# Redesigning a minibinder for a bacterial NERD domain-containing protein

The target is a bacterial NERD domain-containing protein, or possibly one domain of it.

Target sequence: MDDAARQSTQAWSAGAVGETVVGAQLDGLADLGVIALHDRRIPGSRANIDHLAVTTAGVWVIDAKRYRGKRPEAYTEGGFLGFGGTTRLKVGGRKKDALIDGVARQVDVVQEAVGEAVPVRGVLCFVEGDWPLIAGDLTIRGIRVVWPKRLRKEFVTAGDGSLDPEDLARALAVAFPPA

Starting binder: MKRKLIFESVIKKEPEKFNAIYMLAGKAEVDGKKKDAAMLVRFTKSPKEPSADGAKLFIAGSDKKLSVKEIKFLEKTKDKDGYPVYTYELEVEE

In silico complex, binder last:
């Protein structure tokens, strides 16, 4: 067996593992009225969206990351006397706020696509991260930072909206085709 | 009674809710080509008003749905980065 093929398989598996875990978790939320779309292409861009989840309450942009054994944490930058600072993301002690930026851009793209009346939310989901037993989830600049099994709680109120998620998901699948 | 079409889209901003929903995306036409699509809709007070109440459409690889049943407007235009566009007609069904 040649080394190039082996390396390519390993690289693919690492990236696909995160998306597969999150994808499976989302598919399991159909009982809450969640319709998931996976691996979407953003037209005119080289960027993709890992997952879109659609409910009667709106659209969720979910990006999967795998930082094995690393802990996502919030930290505050700037501010005065404990006020005005900006919350940012560290993962395993290293600054990773660019991950928040990435999801925020995808949220903006989807929001522009669906119009202002459809709520669009962003989620950064860390697979195989190190999480505290209690209250480890974060919100950073409006983006939720969670782990796969926490996703269910993110959708507990999915039935509270007035949107038709099947129609919306069908339209989104056309606007953001498979990658 | 069921066809017509055209469609188009772009839009980049304007509405500010009204009867809500939206989406749009763009194209349609079909045998003369183009495709992609999407729609959903509402408005009532611009982009030159549509509605067709529960609207819909979709297309791309199909598996239908459609509905819509009228709409119309027809035109506005631009793009090549001057944006708006619009167009319409429709009717459809399934």
């Amino acid at each position: 067996m040649d080394d190039a093929a082996r390396q390519s398989t390993q690289a693919w598996s690492a990236g696909a593992v995160g998306e597969t875990v999150v994808g499976a978790q989302l598919d399991g939320l159909a009982d809450l009225g969640v319709i998931a779309l996976h691996d979407r292409r953003i037209p005119g861009s080289r960027a993709n969206i890992d997952h879109l989840a659609v409910t009667t309450a709106g659209v969720w942009v979910i990006d999967a990351k795998r930082y094995r054994g690393k802990r996502p944490e919030a930290y505050t930058e700037g501010g005065f006397l404990g006020f005005g600072g900006t919350t940012r993301l560290k993962v395993g002690g290293r600054k990773k706020d660019a991950l928040i930026d990435g999801v925020a851009r995808q949220v903006d793209v989807v929001q522009e696509a669906v119009g202002e009346a459809v709520p669009v939310r962003g989620v950064l989901c860390f697979v195989e991260g190190d999480w505290p037993l209690i209250a480890g989830d974060l919100t950073i600049r409006g983006i939720r930072v969670v782990w796969p099994k926490r996703l269910r709680k993110e959708f507990v109120t999915a039935g509270d909206g007035s949107l038709d998620p099947e129609d919306l998901a069908r339209a989104l699948a056309v606007a953001f085709p498979p990658a | 009674m069921k066809r017509k079409l055209i469609f188009e889209s772009v839009i980049k901003k304007e509405p500010e809710k009204f009867n809500a929903i939206y989406m749009l995306a763009g194209k349609a036409e079909v045998d003369g080509k183009k495709k992609d699509a999407a729609m959903l809709v509402r408005f009532t007070k611009s982009p030159k008003e549509p509605s067709a109440d529960g609207a819909k459409l979709f297309i791309a690889g199909s598996d239908k749905k459609l509905s819509v049943k009228e709409i119309k407007f027809l035109e506005k235009t631009k793009d090549k980065d001057g944006y708006p566009v619009y167009t319409y007609e429709l009717e459809v069904e399934e």

Every structure and binding outcome here comes from computation, not experiment.

1. The binder's loop residue Glu16 hydrogen-bonds through its backbone to target Glu116, and Lys56, on strand 4, forms a salt bridge with target Asp167. Does the Glu16→His + Lys56→His variant retain less affinity than the starting design? Yes, it is predicted to retain less, so the start stays. No reliable binding pose emerges. Histidine is shorter than lysine and mostly uncharged, so a lost salt bridge may contribute.

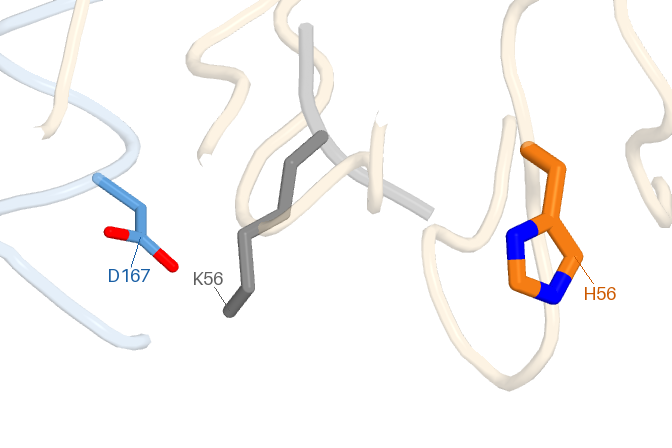
Lys56→His overlaid on the earlier pose near target Asp167, with the old side chain gray, the new one orange and the target residue blue. These views use one predicted model apiece and draw its polar contacts as dashes; the description keeps to bonds found in a majority of the models.

2. Binder Lys35, on strand 3, has no lasting contact with the target, whereas Glu16 and Lys56 reach the target's Glu116 and Asp167. Does Glu16→His + Lys35→Val + Lys56→His do anything to binding? Yes, it weakens predicted binding and is dropped. The binder shifts, and none of the new residues holds on to the target, which suggests that the old polar contacts go unreplaced.

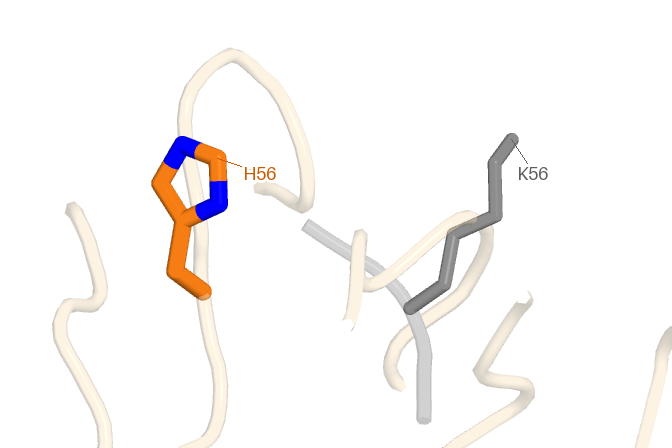
Lys56→His, with the old binder overlaid on the new pose and no target residue near enough to draw.

3. The binder's loop neighbours Glu16 and Lys17 both make backbone hydrogen bonds to target Glu116, and Lys17 also rests against it. Does Glu16→Tyr + Lys17→Ala compromise binding? Yes, modelled binding suffers, and the pair is set aside. The variant cannot be placed with confidence. Alanine may be too short to cover Glu116 as lysine does, though the bulky tyrosine could also disturb the loop.

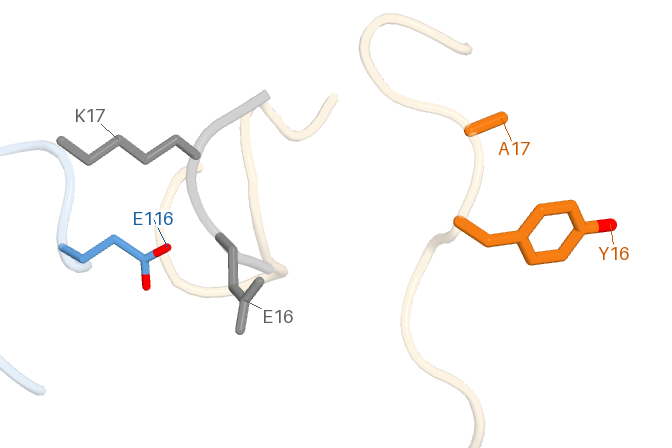
Glu16→Tyr + Lys17→Ala on the earlier pose, beside target Glu116.

4. Binder Ala20, in a loop, grazes target Ala117, while Ala25, on strand 2, sits against Ala175 in a target helix. Is Ala20→Gly + Ala25→Asn favourable or unfavourable? Unfavourable, by prediction, so neither change is kept. The pose becomes uncertain. Glycine may loosen the loop, and asparagine brings a polar amide to what was a small nonpolar contact.

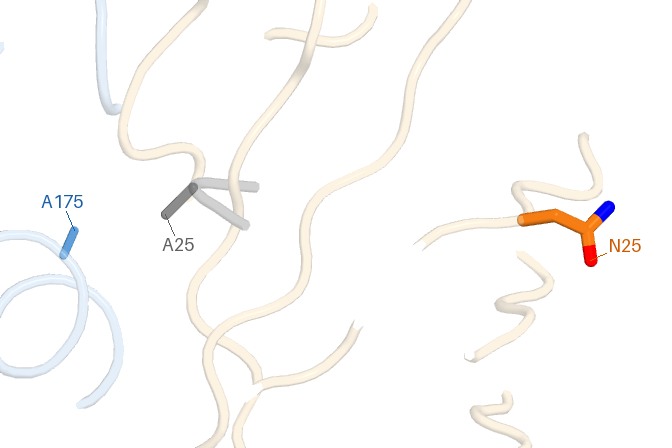
Ala25→Asn on the earlier pose, beside target Ala175.

5. On binder strand 4, Lys56 pairs with target Asp167, Phe58 lies across target Asp167, Arg170 and Ala171, and Ile59 brushes target Val174. How does Lys56→His + Phe58→Ser + Ile59→Val compare with the best design so far? It probably matches it in predicted binding, and the start stays. The binder moves: His56 has no steady partner, Ser58 skims target Val174 and Ala175, and Val59 still brushes Val174. Binder Lys17 and Tyr22 lose contacts around target Glu116, and binder Lys12 approaches the like-charged Arg170. New packing of binder Ile21 on Glu116 and binder Ala25 on Arg170 may offset those costs.

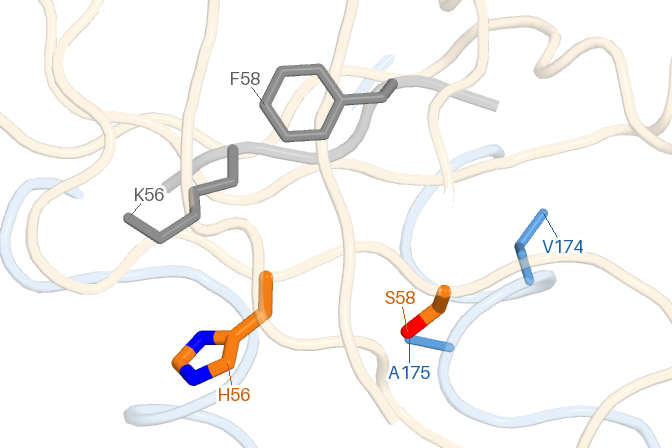
Phe58→Ser + Lys56→His with target Val174 and Ala175, the old binder overlaid on the new pose.

6. Binder Met23, on strand 2, nestles among target Ala113, Val114, Ala171, Leu172 and Ala175, and its backbone hydrogen-bonds to that of Val114. Binder Glu16 bonds to target Glu116. Does Glu16→Lys + Met23→Ile leave the binder with less affinity? Yes, far less is predicted, and the variant is discarded. It has no dependable pose. Isoleucine branches close to the backbone and may fit this nonpolar patch less well than flexible methionine, although it is not tested alone.

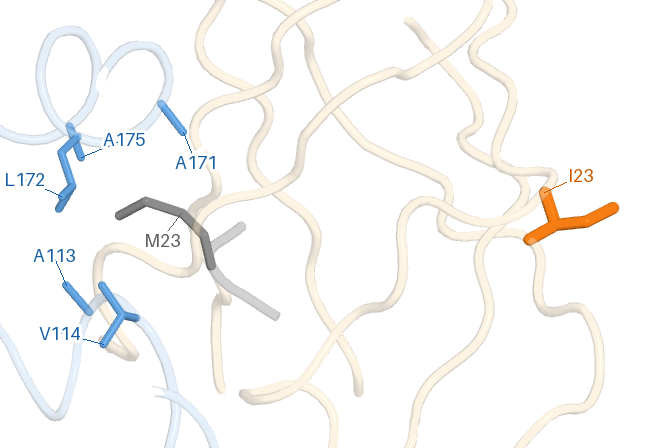
Met23→Ile on the earlier pose, among target Ala113, Val114, Ala171, Leu172 and Ala175.

7. Binder Tyr22, on strand 2, covers the target loop Gly115, Glu116 and Ala117 and, like binder Glu16, hydrogen-bonds to Glu116. Ala60, in a binder loop, meets target Val174. Does Glu16→Lys + Tyr22→Asn + Ala60→Lys affect binding at all? Yes, computed binding weakens, so the start remains. No clear pose is found. Losing the aromatic ring or putting a charge beside valine could each be responsible.

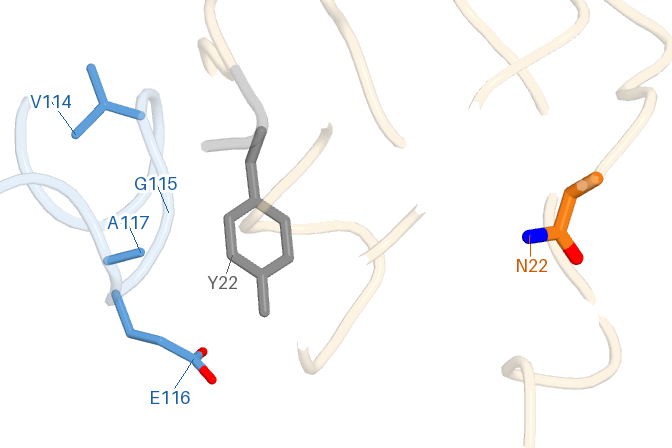
Tyr22→Asn on the earlier pose, with target Val114, Gly115, Glu116 and Ala117.

8. Binder Leu40, on strand 3, presses against the target's helical Asp167, Leu168 and Ala171, while binder Tyr22 lies along the target's Glu116 loop. Does Tyr22→Lys + Leu40→Tyr compromise binding? Yes, it is expected to, and it is not carried forward. The binder's placement is unresolved. Tyrosine may be too large for position 40, and lysine lacks the flat ring that position 22 offered the loop.

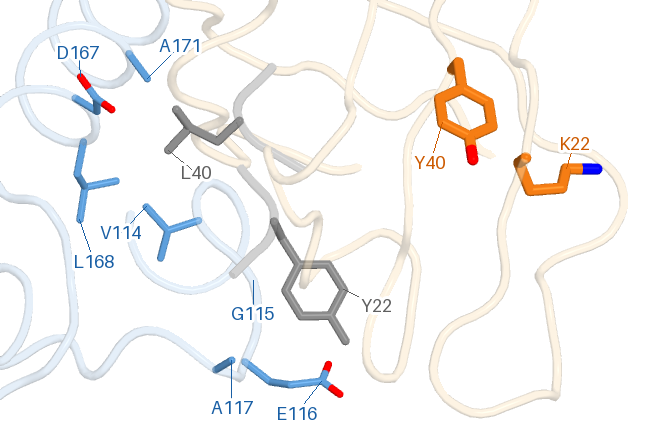
Leu40→Tyr + Tyr22→Lys on the earlier pose, with target Val114 through Ala117, Asp167, Leu168 and Ala171.

9. Binder Val10, on strand 1, and Lys33, on strand 3, make no sustained target contact, while Glu16 has its backbone bond to target Glu116. Is Val10→Thr + Glu16→Lys + Lys33→Glu favourable or unfavourable? Neither; the prediction looks neutral, and the start is retained. Lys16 touches Glu116 only lightly. Tolerance of lysine here suggests that Met23→Ile is the main problem in round 6.

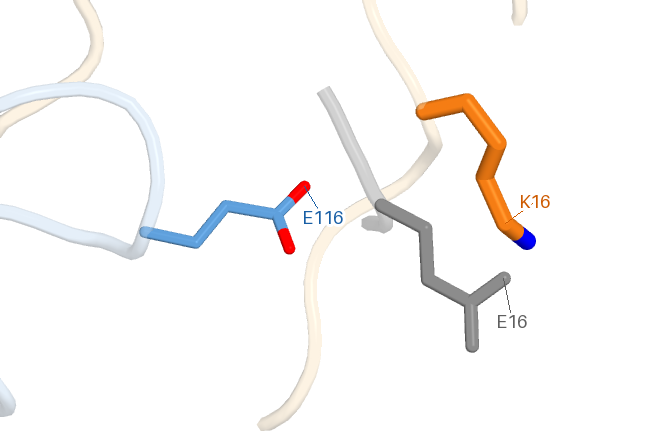
Glu16→Lys beside target Glu116.

10. Binder Lys17 leans on and hydrogen-bonds to target Glu116, and binder Leu40 contacts target Asp167, Leu168 and Ala171. Does the Lys17→Asn + Leu40→Glu variant retain less affinity than the best design so far? Yes, its predicted affinity is far lower, and it is dropped. With no trustworthy pose, the reason is a guess: glutamate would put a negative charge near Asp167 and two nonpolar side chains, while asparagine may weaken the loop contact.

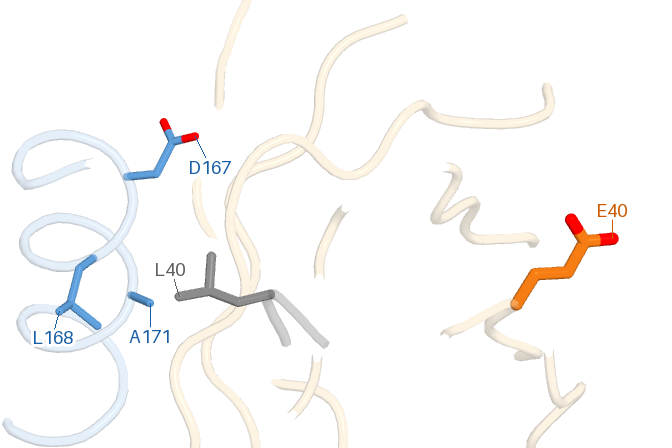
Leu40→Glu on the earlier pose, facing target Asp167, Leu168 and Ala171.

11. Binder Leu40 and Lys56 both meet target Asp167, with Leu40 also reaching target Leu168 and Ala171, and binder Glu16 bonds to target Glu116. Does Glu16→His + Leu40→Ala + Lys56→His do anything to binding? Yes, it greatly strengthens predicted binding, and this becomes the best design so far. The binder settles into a different pose. His56 now rests on target Ala113 and hydrogen-bonds to the backbone of target Glu112 and Ala113. Ala40 grazes Ala113, and His16 just reaches target Ser162. Binder Ile21 gains packing on target Gly115, and binder Ala25 on target Arg170 and Ala171, while binder Lys17 and Tyr22 give up some contacts with the target loop. Only Leu40→Ala separates this variant from round 1, so it makes the difference when both histidines are present. The smaller side chain probably makes room for the new seating.

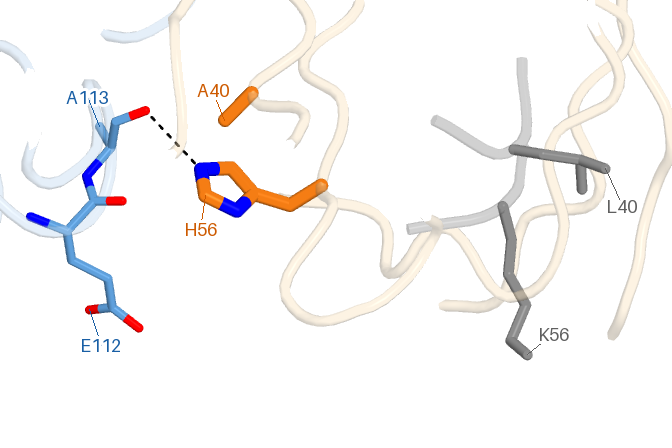
Leu40→Ala + Lys56→His with target Glu112 and Ala113, the old binder overlaid on the new pose.

12. In the new pose, the binder's loop residue Asp63 forms a salt bridge with target Arg41, sits on target Pro43 and hydrogen-bonds to the backbone of target Gly44. Binder Lys65, on strand 5, pairs with target Glu112. Does Asp63→Pro + Lys65→Arg compromise binding? Yes, modelled binding is weaker, so the round 11 design stays. Arg65 keeps the salt bridge and adds packing on Glu112, but Pro63 only skims Pro43 and Gly44. The lost carboxylate is the likelier cause.

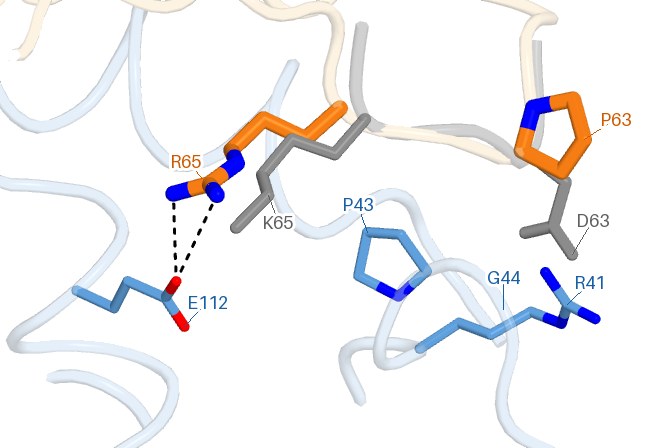
Asp63→Pro + Lys65→Arg with target Arg41, Pro43, Gly44 and Glu112.

13. Neither binder Glu14, in a loop, nor Leu57, on strand 4, keeps contact with the target. How does Glu14→Pro + Leu57→Val compare with the best design so far? It probably outperforms it, going by the prediction, and both changes are carried forward. Neither new residue engages the target, so contacts do not explain the gain. Proline might stiffen the loop, and valine generally suits strands.

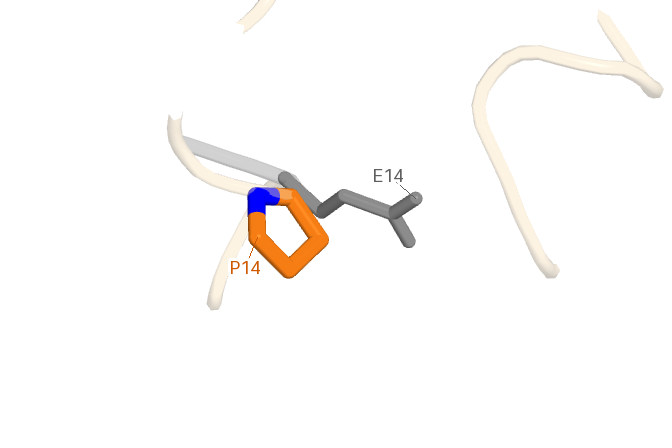
Glu14→Pro, with no target residue close enough to show.

14. Binder Tyr22 now rests on target Ala117, and Ala38, on binder strand 3, fits against target Ala171 and Val174. Is Tyr22→Gln + Ala38→Phe favourable or unfavourable? It is predicted to be strongly unfavourable, and the round 13 design stays. No convincing pose remains. A phenyl ring may not fit where a methyl group meets the helix, though losing the tyrosine could matter too.

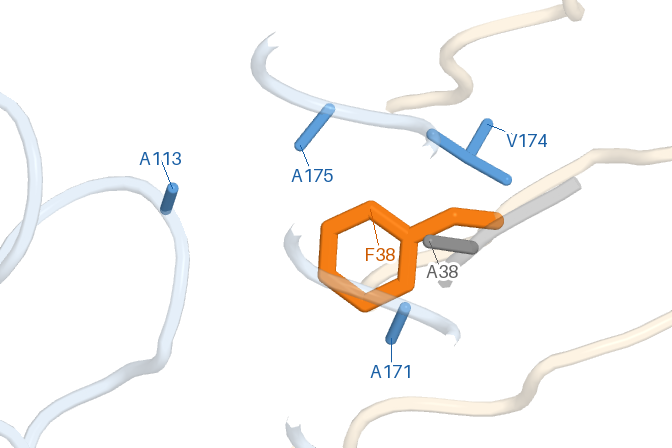
Ala38→Phe with target Ala113, Ala171, Val174 and Ala175.

15. Binder Ala37, on strand 3, lightly touches target Val174, and Arg42, in a binder loop, forms a salt bridge with target Glu116. Does Ala37→Ser + Arg42→Pro leave less affinity? Yes, computed affinity falls sharply, and the changes are dropped. Ser37 keeps the light touch, but Pro42 has no steady partner. Backbone bonds from binder Ile21 and Met23 to target Ala117 and Val114 also vanish, as does binder His56's packing on target Ala113. Removing the charge, or constraining the backbone with proline, may unsettle the wider interface.

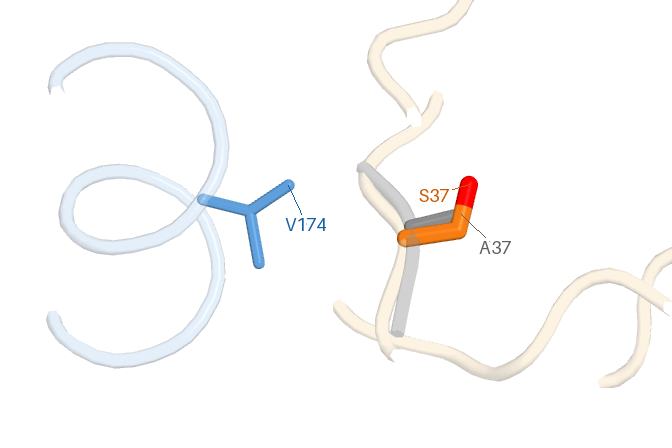
Ala37→Ser beside target Val174.

The best design overall comes from round 13 and carries Glu14→Pro + Glu16→His + Leu40→Ala + Lys56→His + Leu57→Val. It is predicted to bind far better than the start, with a confidently modelled interface.

Final binder: MKRKLIFESVIKKPPHKFNAIYMLAGKAEVDGKKKDAAMAVRFTKSPKEPSADGAHVFIAGSDKKLSVKEIKFLEKTKDKDGYPVYTYELEVEE

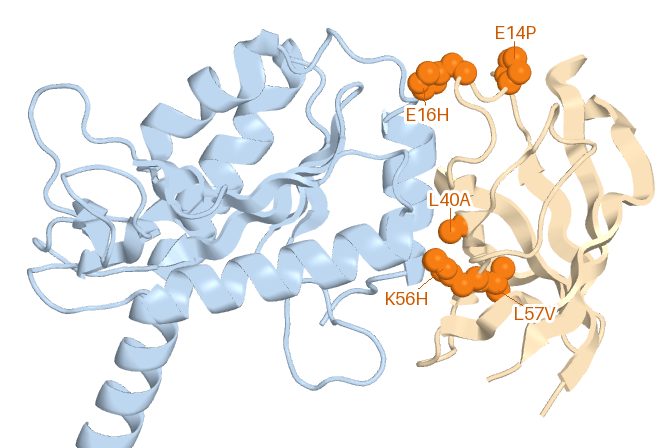
The final complex, with the target pale blue, the binder pale orange and side chains that differ from the start as orange spheres.

The predictions favour a binder whose backbone hydrogen-bonds to target Val114, Glu116 and Ala117, here through Ile21 and Met23, with nonpolar side chains against the nearby helices. Binder Met23 covers target Ala113, Val114 and Ala171, and binder Phe58 covers target Ala113 and Ala175. The binder's small Ala25 and Ala38 fit around target Ala171, while its Ala20 and Tyr22 rest on target Ala117.

Around that centre, they favour matched polar partners: binder Arg42 for target Glu116, binder Asp63 for target Arg41, and binder His56 for the target backbone at Glu112 and Ala113. Histidines at binder positions 16 and 56 appear in an improved design only alongside a small alanine at 40.

The likely things to avoid in the binder, all inferred from combined changes, are bulk at 38 or 40, negative charge at 40, a branched residue at 23, a larger polar residue at 25, loss of the ring at 22, and proline in place of the charges at 42 and 63.